Changing a nanobody against RNA polymerase subunit RPABC3

The target was RPABC3, a subunit of DNA-directed RNA polymerases I, II and III, from asterids.

Target sequence: MAEFHFDEITKVIGIDDKRYEKVSRIEAQSEDEDVYLELDVHRQLYSMLQGEKYRMVISHTLNSDGSAVTGYISEGKQKSLADKFEYVMHGLLYKMSEDKEKQNDGSNTVKVVVYISFGGLQLMLKGDPLKMYKFRLDQRLFLLLRKI

Starting nanobody, numbered sequentially rather than by an antibody scheme: EVQLVESGGRLVRTGGSLRLSCAASGYTSRSYVMGWFRQAPGKEREVVAAILWSVGNTWYADSVKGRFTISRDNAKNTVYLQMNSLKPEDTAVYYCARADFVTPDLLYSPEYNYWGQGTQVTVSS

Co-folded model of the target and the binder:
């Protein structure tokens, strides 16, 4: 079955498009707010606005079923996960860390933080370990976005 | 395998108009970024325009803004470059190119995976 490293609906809560001419840095959260991210995108080619929701998928493969093997479709076209999305980047997970957060009841929670570079455009993704457990240092991964 | 074939290049007078076409074949149901590049004699290849296929957003070099328009036809799997108000400095070989993924320098030619053979555009005084 398809096994994505990450698959969440995210809502844009902030945008910084003044630092670089062609890049926007997007701040977003998952709907249940247990995932936070900062993502660089090409501003002119993919316009993300505050309040908009996006499905974000991170996968090691572009096969739509999550497999590493790409099959040829008898209709003369190859199925790709990318066909279901609007914006695709391919990058390297180069850093992982943990972030310890103190809760209001005095307990601590641990968030996993990953950094993926798409040739210089960066994702920083922070989330609960249960959503982040497939990530490994040095993985090459696709990031896929579609507006909801 | 993706193949790109440009057409439409010819000699035109200054102030004239011309439309270039880039037909894609092979595995062509999916396209991420299509770009038009040009290379004048003795110059480096430079990006002219780009389009993100999925949503149709476009980018243009400053030298062609307001004069050139990149567009697409999903049914024909074809990208166009409409060139208006042509100037002698637009004289070049024009190339169609495709990048499968968005990268930081998508306007930089090494980021494109597939290239056409080029079509000559000559603008006379």
């Amino acid at each position: 079955m398809a096994e994505f490293h990450f698959d969440e609906i995210t809502k844009v809560i902030g945008i910084d498009d003044k630092r670089y001419e062609k890049v926007s840095r997007i701040e977003a959260q998952s709907e249940d707010e247990d995932v936070y991210l900062e993502l660089d995108v090409h501003r002119q080619l993919y316009s993300m606005l505050q309040g908009e929701k996006y499905r974000m998928v991170i996968s090691h493969t572009l096969n739509s079923d999550g497999s590493a093997v790409t099959g040829y479709i008898s209709e003369g076209k190859q199925k790709s996960l990318a066909d279901k999305f609007e914006y695709v980047m391919h990058g390297l997970l180069y850093k992982m860390s943990e972030d310890k957060e103190k809760q209001n009841d005095g307990s601590n929670t641990v968030k996993v933080v990953v950094y993926i570079s798409f040739g210089g455009l960066q994702l920083m993704l922070k989330g609960d370990p249960l959503k982040m457990y497939k990530f490994r240092l040095d993985q090459r991964l696709f990031l896929l976005l579609r507006k909801i | 395998e993706v193949q790109l074939v440009e057409s439409g290049g010819r000699l035109v007078r200054t102030g004239g108009s011309l439309r270039l076409s880039c037909a894609a074949s092979g595995y062509t149901s999916r396209s991420y970024v299509m770009g038009w590049f040009r290379q004048a004699p003795g110059k480096e290849r430079e990006v002219v325009a780009a389009i993100l296929w999925s949503v149709g957003n476009t980018w243009y070099a400053d030298s062609v803004k307001g004069r050139f328009t990149i567009s697409r036809d999903n049914a024909k799997n074809t990208v166009y470059l409409q060139m208006n108000s042509l100037k002698p400095e637009d004289t070049a070989v024009y190339y169609c190119a495709r990048a499968d993924f968005v990268t930081p320098d998508l306007l930089y030619s090494p980021e494109y995976n597939y290239w056409g053979q080029g079509t000559q555009v000559t603008v006379s005084s």

Nothing was measured in a lab: every structure and every outcome below was a computer prediction.

Mutant 1. Asn57Asp/Leu106Gly replaced a CDR2 asparagine that hydrogen-bonded to the backbone of target Leu45, and a CDR3 leucine that grazed target His42 and Leu45. The predicted grip loosened sharply, and the starting design remained the parent. No reliable binding arrangement emerged. Aspartate lacks asparagine's side-chain hydrogen-bond donor and glycine makes loops floppier, so either could have hurt.

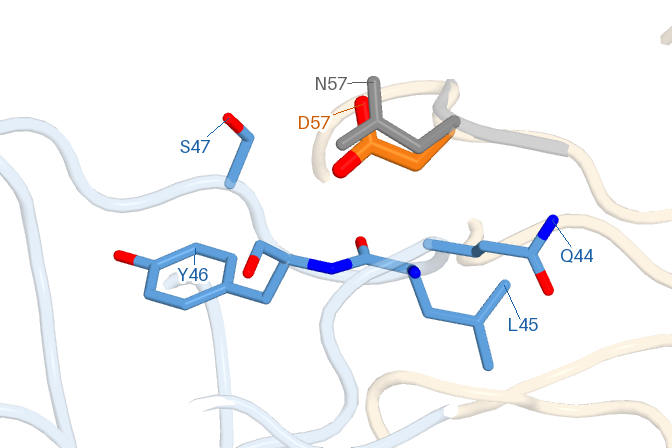
Asn57Asp overlaid on the parent's pose, with the old side chain gray, the new one orange, and target Gln44, Leu45, Tyr46 and Ser47 blue. Here and below, any dashes link polar atoms that lie close in one sampled model; only those that persist from model to model count as bonds in the text.

Mutant 2. The binder was changed in CDR3 by Phe101Trp/Asn113Gln. Phe101 had rested against target Leu62, Val88, His90 and Phe142, while Asn113 had no lasting contact. Predicted binding was enhanced, and this mutant became the parent. Trp101 traded Leu62 for target Met89 and kept the other partners, while Gln113 stayed free. A large ring probably suited this mostly hydrophobic patch, though neither change was tested alone.

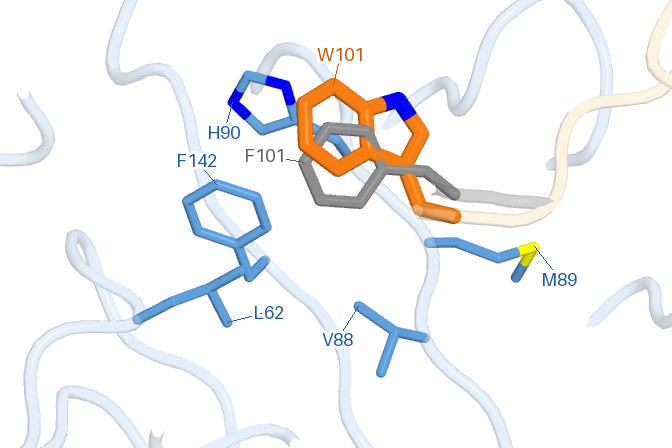
Phe101Trp among target Leu62, Val88, Met89, His90 and Phe142.

Mutant 3. Ile51Leu/Trp101Asn/Thr103Tyr replaced that tryptophan, along with Ile51, which had no steady partner, and Thr103, which brushed target His42. The modelled association seemed to deteriorate badly, so the parent stayed. Asn101 only skimmed the hydrophobic patch, and Leu51 and Tyr103 made faint contacts. Binder Trp59 gained packing with target His42, as did binder Gln113 with target Tyr72, but this apparently could not make up for the lost ring.

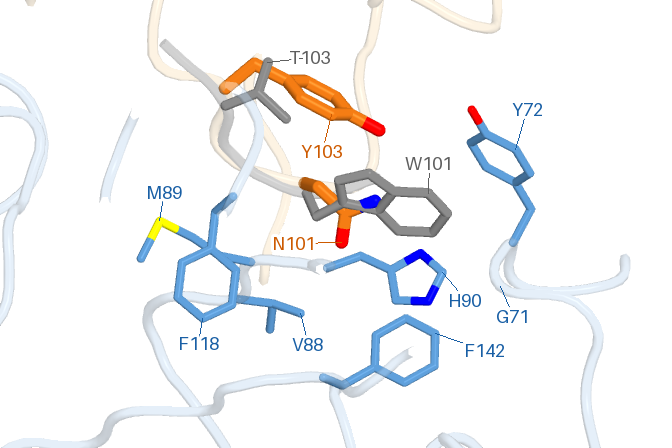
Trp101Asn/Thr103Tyr near target Gly71, Tyr72, Val88, Met89, His90 and Phe142.

Mutant 4. Ser31Tyr/Thr58Leu/Val102Phe altered all three CDRs. Ser31 had touched target Ala82 and hydrogen-bonded to the backbone of Glu86 and Tyr87, while Thr58 grazed target Gln44 and Leu45. Val102 had leaned on target Tyr87 and shared a backbone hydrogen bond with Val88. The computed grip loosened greatly, and the changes were dropped. The mutant could not be placed with confidence. One possibility is that a bulky ring at 102 pushed the paired backbones apart.

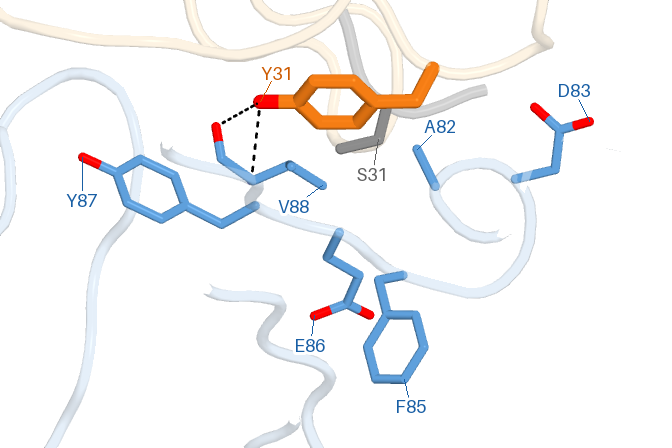
Ser31Tyr beside target Ala82, Asp83 and Phe85 through Val88.

Mutant 5. The binder was changed by Arg30His/Val55Phe/Pro104Arg. Arg30's backbone had hydrogen-bonded to target Asp83, Val55 had sat against target Tyr46 and Glu86, and Pro104 against target Gly119 and Leu121. Severe impairment of predicted binding followed, and the parent was kept. There was no trustworthy complex to inspect, but phenylalanine may have crowded its site, or arginine may have brought charge to a nonpolar spot.

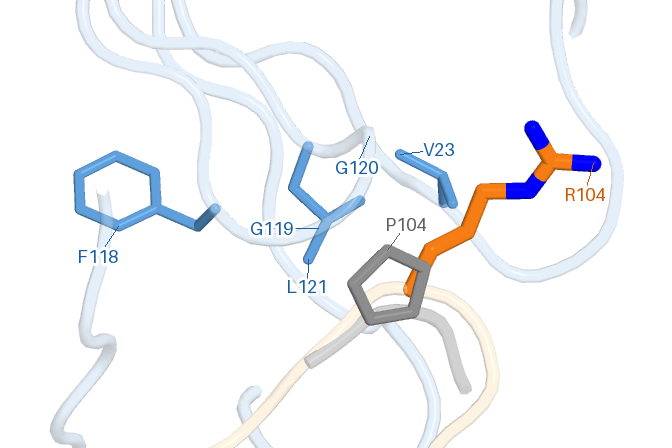
Pro104Arg with target Val23 and Phe118 through Leu121.

Mutant 6. In Val33Ile/Ile51Glu/Val102Tyr, the main interface residue replaced was Val102, partner of target Tyr87 and Val88. Val33 had only brushed target Leu45, and Ile51 had no stable contact. The predicted association seemed to deteriorate steeply, and the mutant was discarded. Its position on the target was uncertain. Tyrosine may have been too large, while glutamate at the usually buried position 51 could have disturbed the nanobody itself.

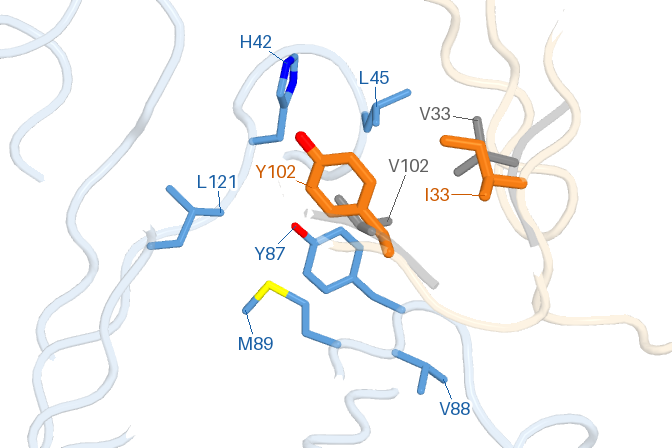
Val33Ile/Val102Tyr near target His42, Leu45, Tyr87 and Val88.

Mutant 7. Asp100Leu/Trp101Phe/Leu107Asp reworked CDR3. Asp100 had grazed target Val88, Trp101 had covered the hydrophobic patch, and Leu107 had no regular partner. The predicted grip tightened, making this the new parent. The restored Phe101 met target Val88, His90 and Phe142, Leu100 lightly touched target Leu62 and Val88, and Asp107 stayed unengaged. Removing a charge beside a greasy surface may have helped, though the credit belongs to the set.

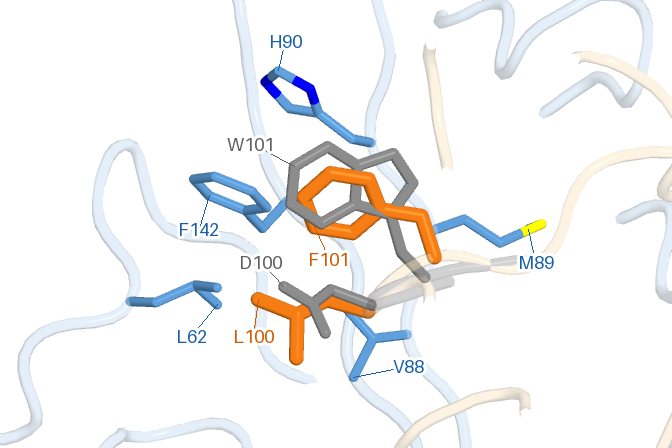
Asp100Leu/Trp101Phe with target Leu62, Val88, Met89, His90 and Phe142.

Mutant 8. The binder was changed in CDR1 by Tyr27Trp/Ser29Lys/Ser31Phe. Tyr27 and Ser29 had hydrogen-bonded to target Asp83, while Ser31 touched target Ala82 and bonded to the Glu86 backbone. There was essentially no net effect on predicted binding, so the parent stood. Trp27 merely brushed target Glu75, Lys29 formed a salt bridge with Asp83, and Phe31 lay against target Ala82, Asp83 and Val88. These gains may have balanced the lost hydrogen bonds.

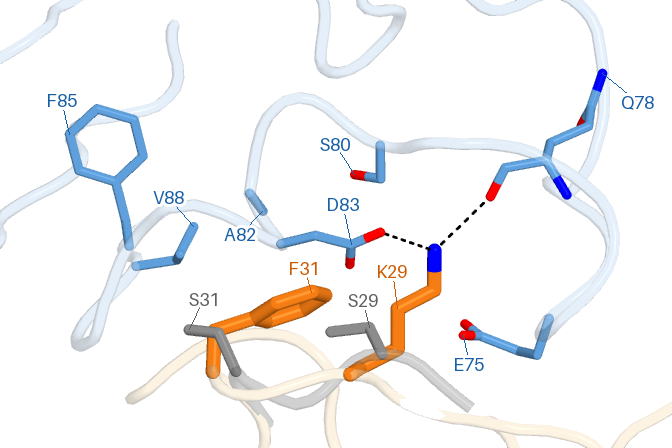
Ser29Lys/Ser31Phe near target Glu75, Ala82, Asp83, Phe85 and Val88.

Mutant 9. Ser31Ala removed just the hydroxyl from the serine that touched target Ala82 and bonded to the Glu86 backbone. With it, the modelled association seemed to improve, and the change was carried forward. Ala31 nestled against Glu86 without the hydrogen bond. Burying a hydroxyl means stripping away its water, and perhaps that bond had never repaid the cost.

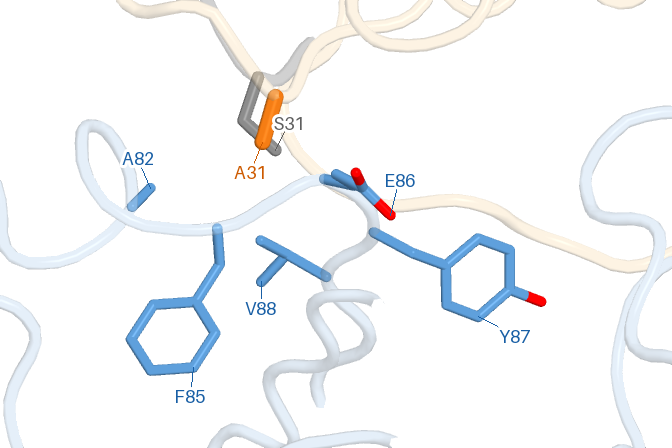
Ser31Ala beside target Ala82 and Phe85 through Val88.

Mutant 10. Ser29Thr/Asn57Ser/Pro104Asp replaced a serine that now only grazed target Asp83, the asparagine bonded to target Leu45, and the proline against target Gly119 and Leu121. The computed grip loosened, and the parent was retained. Ser57 kept the Leu45 contacts, Thr29 made light ones, and Asp104 touched target Gly120 and Leu121, bonding to the Gly120 backbone. Binder Tyr27 reached target Gly76, while binder Val55 lost target Tyr46. Partly burying a charge at 104 may have outweighed the new bond.

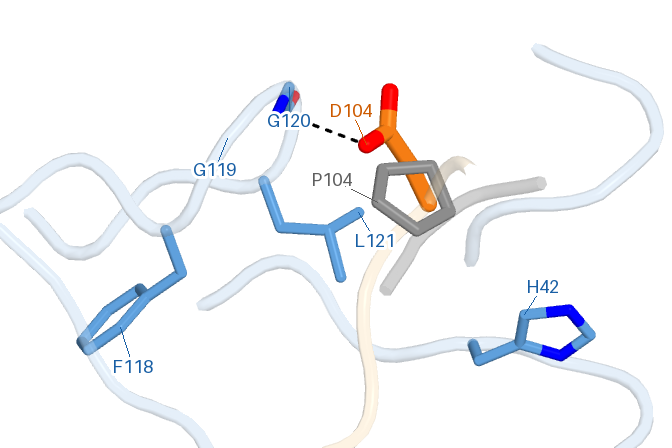
Pro104Asp with target His42 and Phe118 through Leu121.

Mutant 11. The binder was changed by Pro104Leu/Tyr114Arg, replacing the same proline on target Gly119 and Leu121 and a tyrosine with no persistent contact. Enhanced binding was predicted, and this became the parent. Leu104 pressed against target Lys22, Gly120 and Leu121, while Arg114 found no partner. Binder Gln113 settled on target Tyr72, and binder Arg30 came near the like-charged target Arg146. Better hydrophobic packing by leucine is plausible, although Arg114 may have contributed indirectly.

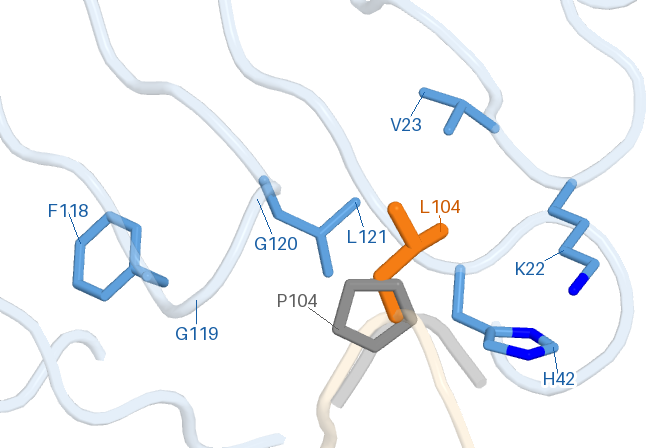
Pro104Leu among target Lys22, Val23, His42 and Phe118 through Leu121.

Mutant 12. Leu52Ala/Trp59Met shrank CDR2 side chains that had rested on target Leu45 and Gln44, respectively. The predicted association seemed to deteriorate markedly, and neither change was kept. Both new residues still reached those partners, but hydrogen bonds vanished between binder Tyr27 and target Asp83, and between binder Ser54 and the target Glu86 backbone. The larger side chains may have braced the surrounding loops.

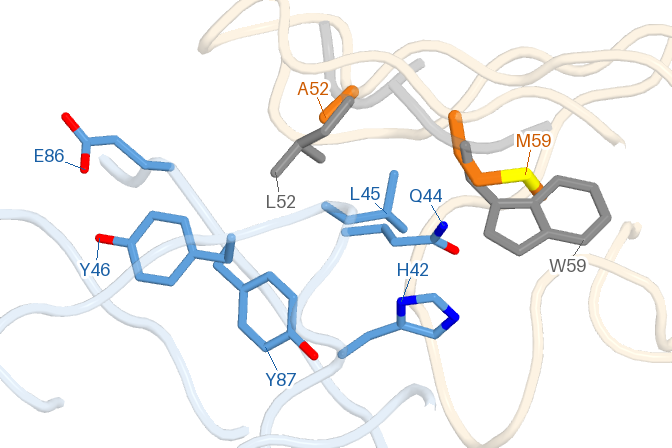
Leu52Ala/Trp59Met near target His42, Gln44, Leu45, Tyr46 and Glu86.

Mutant 13. Leu52Phe/Thr58Arg/Val102Ala enlarged the leucine on target Leu45 and the threonine skimming Gln44 and Leu45. It also trimmed the valine that lay against target His42 and Tyr87 and paired with Val88. The modelled grip loosened drastically, leaving the parent in place. No convincing complex formed. Alanine may have underfilled the valine's site, or phenylalanine overfilled the leucine's.

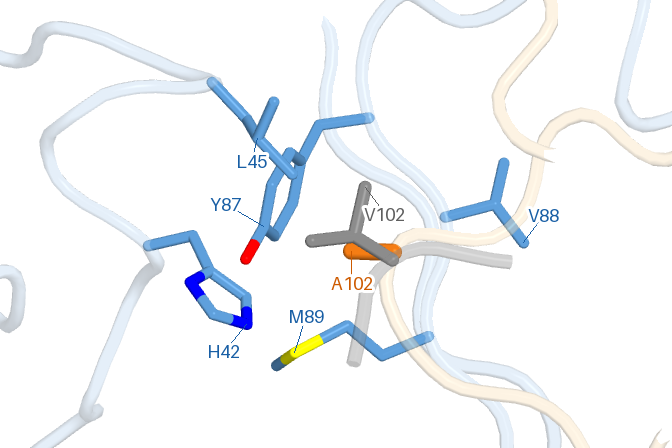
Val102Ala with target His42, Leu45, Tyr87, Val88 and Met89.

Mutant 14. The binder was changed by Leu52Ile alone, swapping the residue on target Leu45 for its isomer. A large impairment of predicted binding followed, and leucine stayed. Ile52 still touched Leu45, binder Phe101 and Val102 gained target Met89 and Leu45, respectively, and binder Arg30 moved away from target Arg146. These contacts do not explain the loss. Isoleucine branches closer to the backbone, which might have strained CDR2.

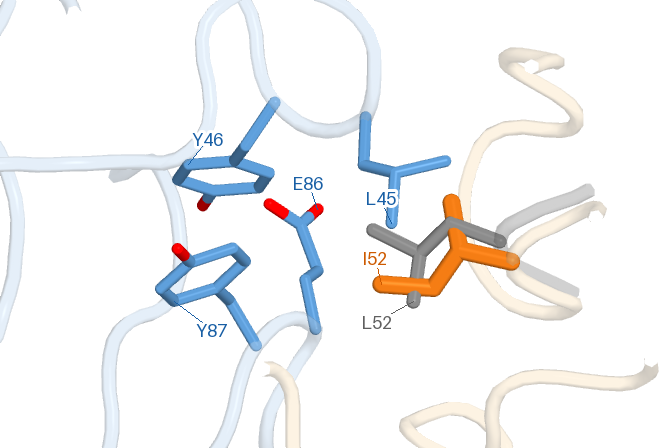
Leu52Ile beside target Leu45, Tyr46, Glu86 and Tyr87.

Mutant 15. Tyr27Leu/Ser54Asp/Phe101Ser replaced the hydrogen-bond partners of target Asp83 and the Glu86 backbone, plus the ring lodged among target Leu62, Tyr72, Val88, His90 and Phe142. The computed association seemed to deteriorate severely, and the parent remained. The prediction settled on no clear placement. Serine probably left the hydrophobic patch uncovered, and Asp54 may have been repelled by Glu86.

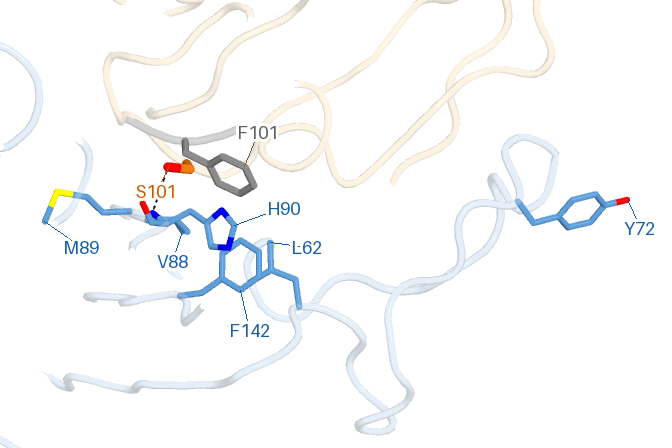
Phe101Ser among target Leu62, Tyr72, Val88, His90 and Phe142.

Mutant 16. Asn57Asp/Val102Leu altered residues that hydrogen-bonded to the target backbone at Leu45 and Val88, with the valine also touching target His42 and Tyr87. The predicted grip loosened greatly, and the mutant was set aside. Its binding geometry was unresolved. Aspartate may have broken the bond to Leu45, or leucine may have fitted the valine's space poorly.

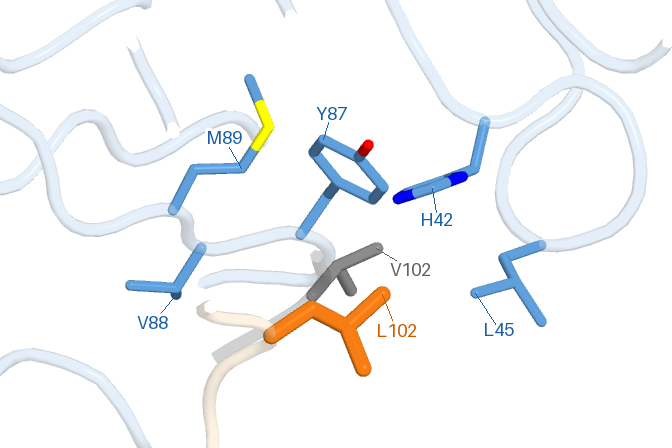
Val102Leu with target His42, Leu45, Tyr87, Val88 and Met89.

The best design overall was mutant 11, which carried Ser31Ala/Asp100Leu/Pro104Leu/Leu107Asp/Asn113Gln/Tyr114Arg relative to the start. It was predicted to bind far better than the starting nanobody, with a confidently modelled interface.

Final sequence: EVQLVESGGRLVRTGGSLRLSCAASGYTSRAYVMGWFRQAPGKEREVVAAILWSVGNTWYADSVKGRFTISRDNAKNTVYLQMNSLKPEDTAVYYCARALFVTLDLDYSPEYQRWGQGTQVTVSS

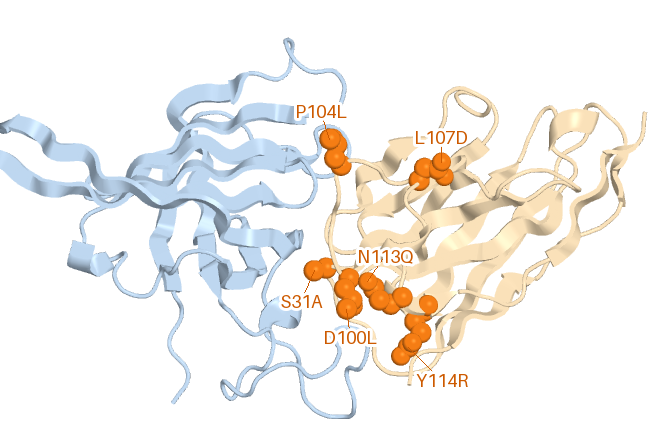
The whole final complex, with the target pale blue, the binder pale orange and the side chains that differ from the start as orange spheres.

For this target, the predictions favor a CDR3 with a hydrophobic contact face. They favor phenylalanine or tryptophan at binder position 101, over target Val88, His90 and Phe142, and valine at 102, where the backbone pairs with target Val88. Leucines at 100 and 104 extend that face toward target Tyr72 and Leu121. All these preferences were inferred from combined changes.

In CDR2, the predictions favor leucine at 52 against target Leu45, where even isoleucine alone was very costly. Binder Ser54 and Asn57 supply neutral hydrogen-bond partners for the target backbone, with Val55 and Trp59 packing alongside. In CDR1, alanine is favored over serine at 31, while Tyr27 and Ser29 bond to target Asp83. Binder Tyr32 and Arg98 engage target Glu75 in the final model, but were never varied.

The changes to avoid, on these predictions, are small polar residues at 101, replacements for Leu52 or Val102 and, more tentatively, a charge at 104 or aspartate at 54 or 57.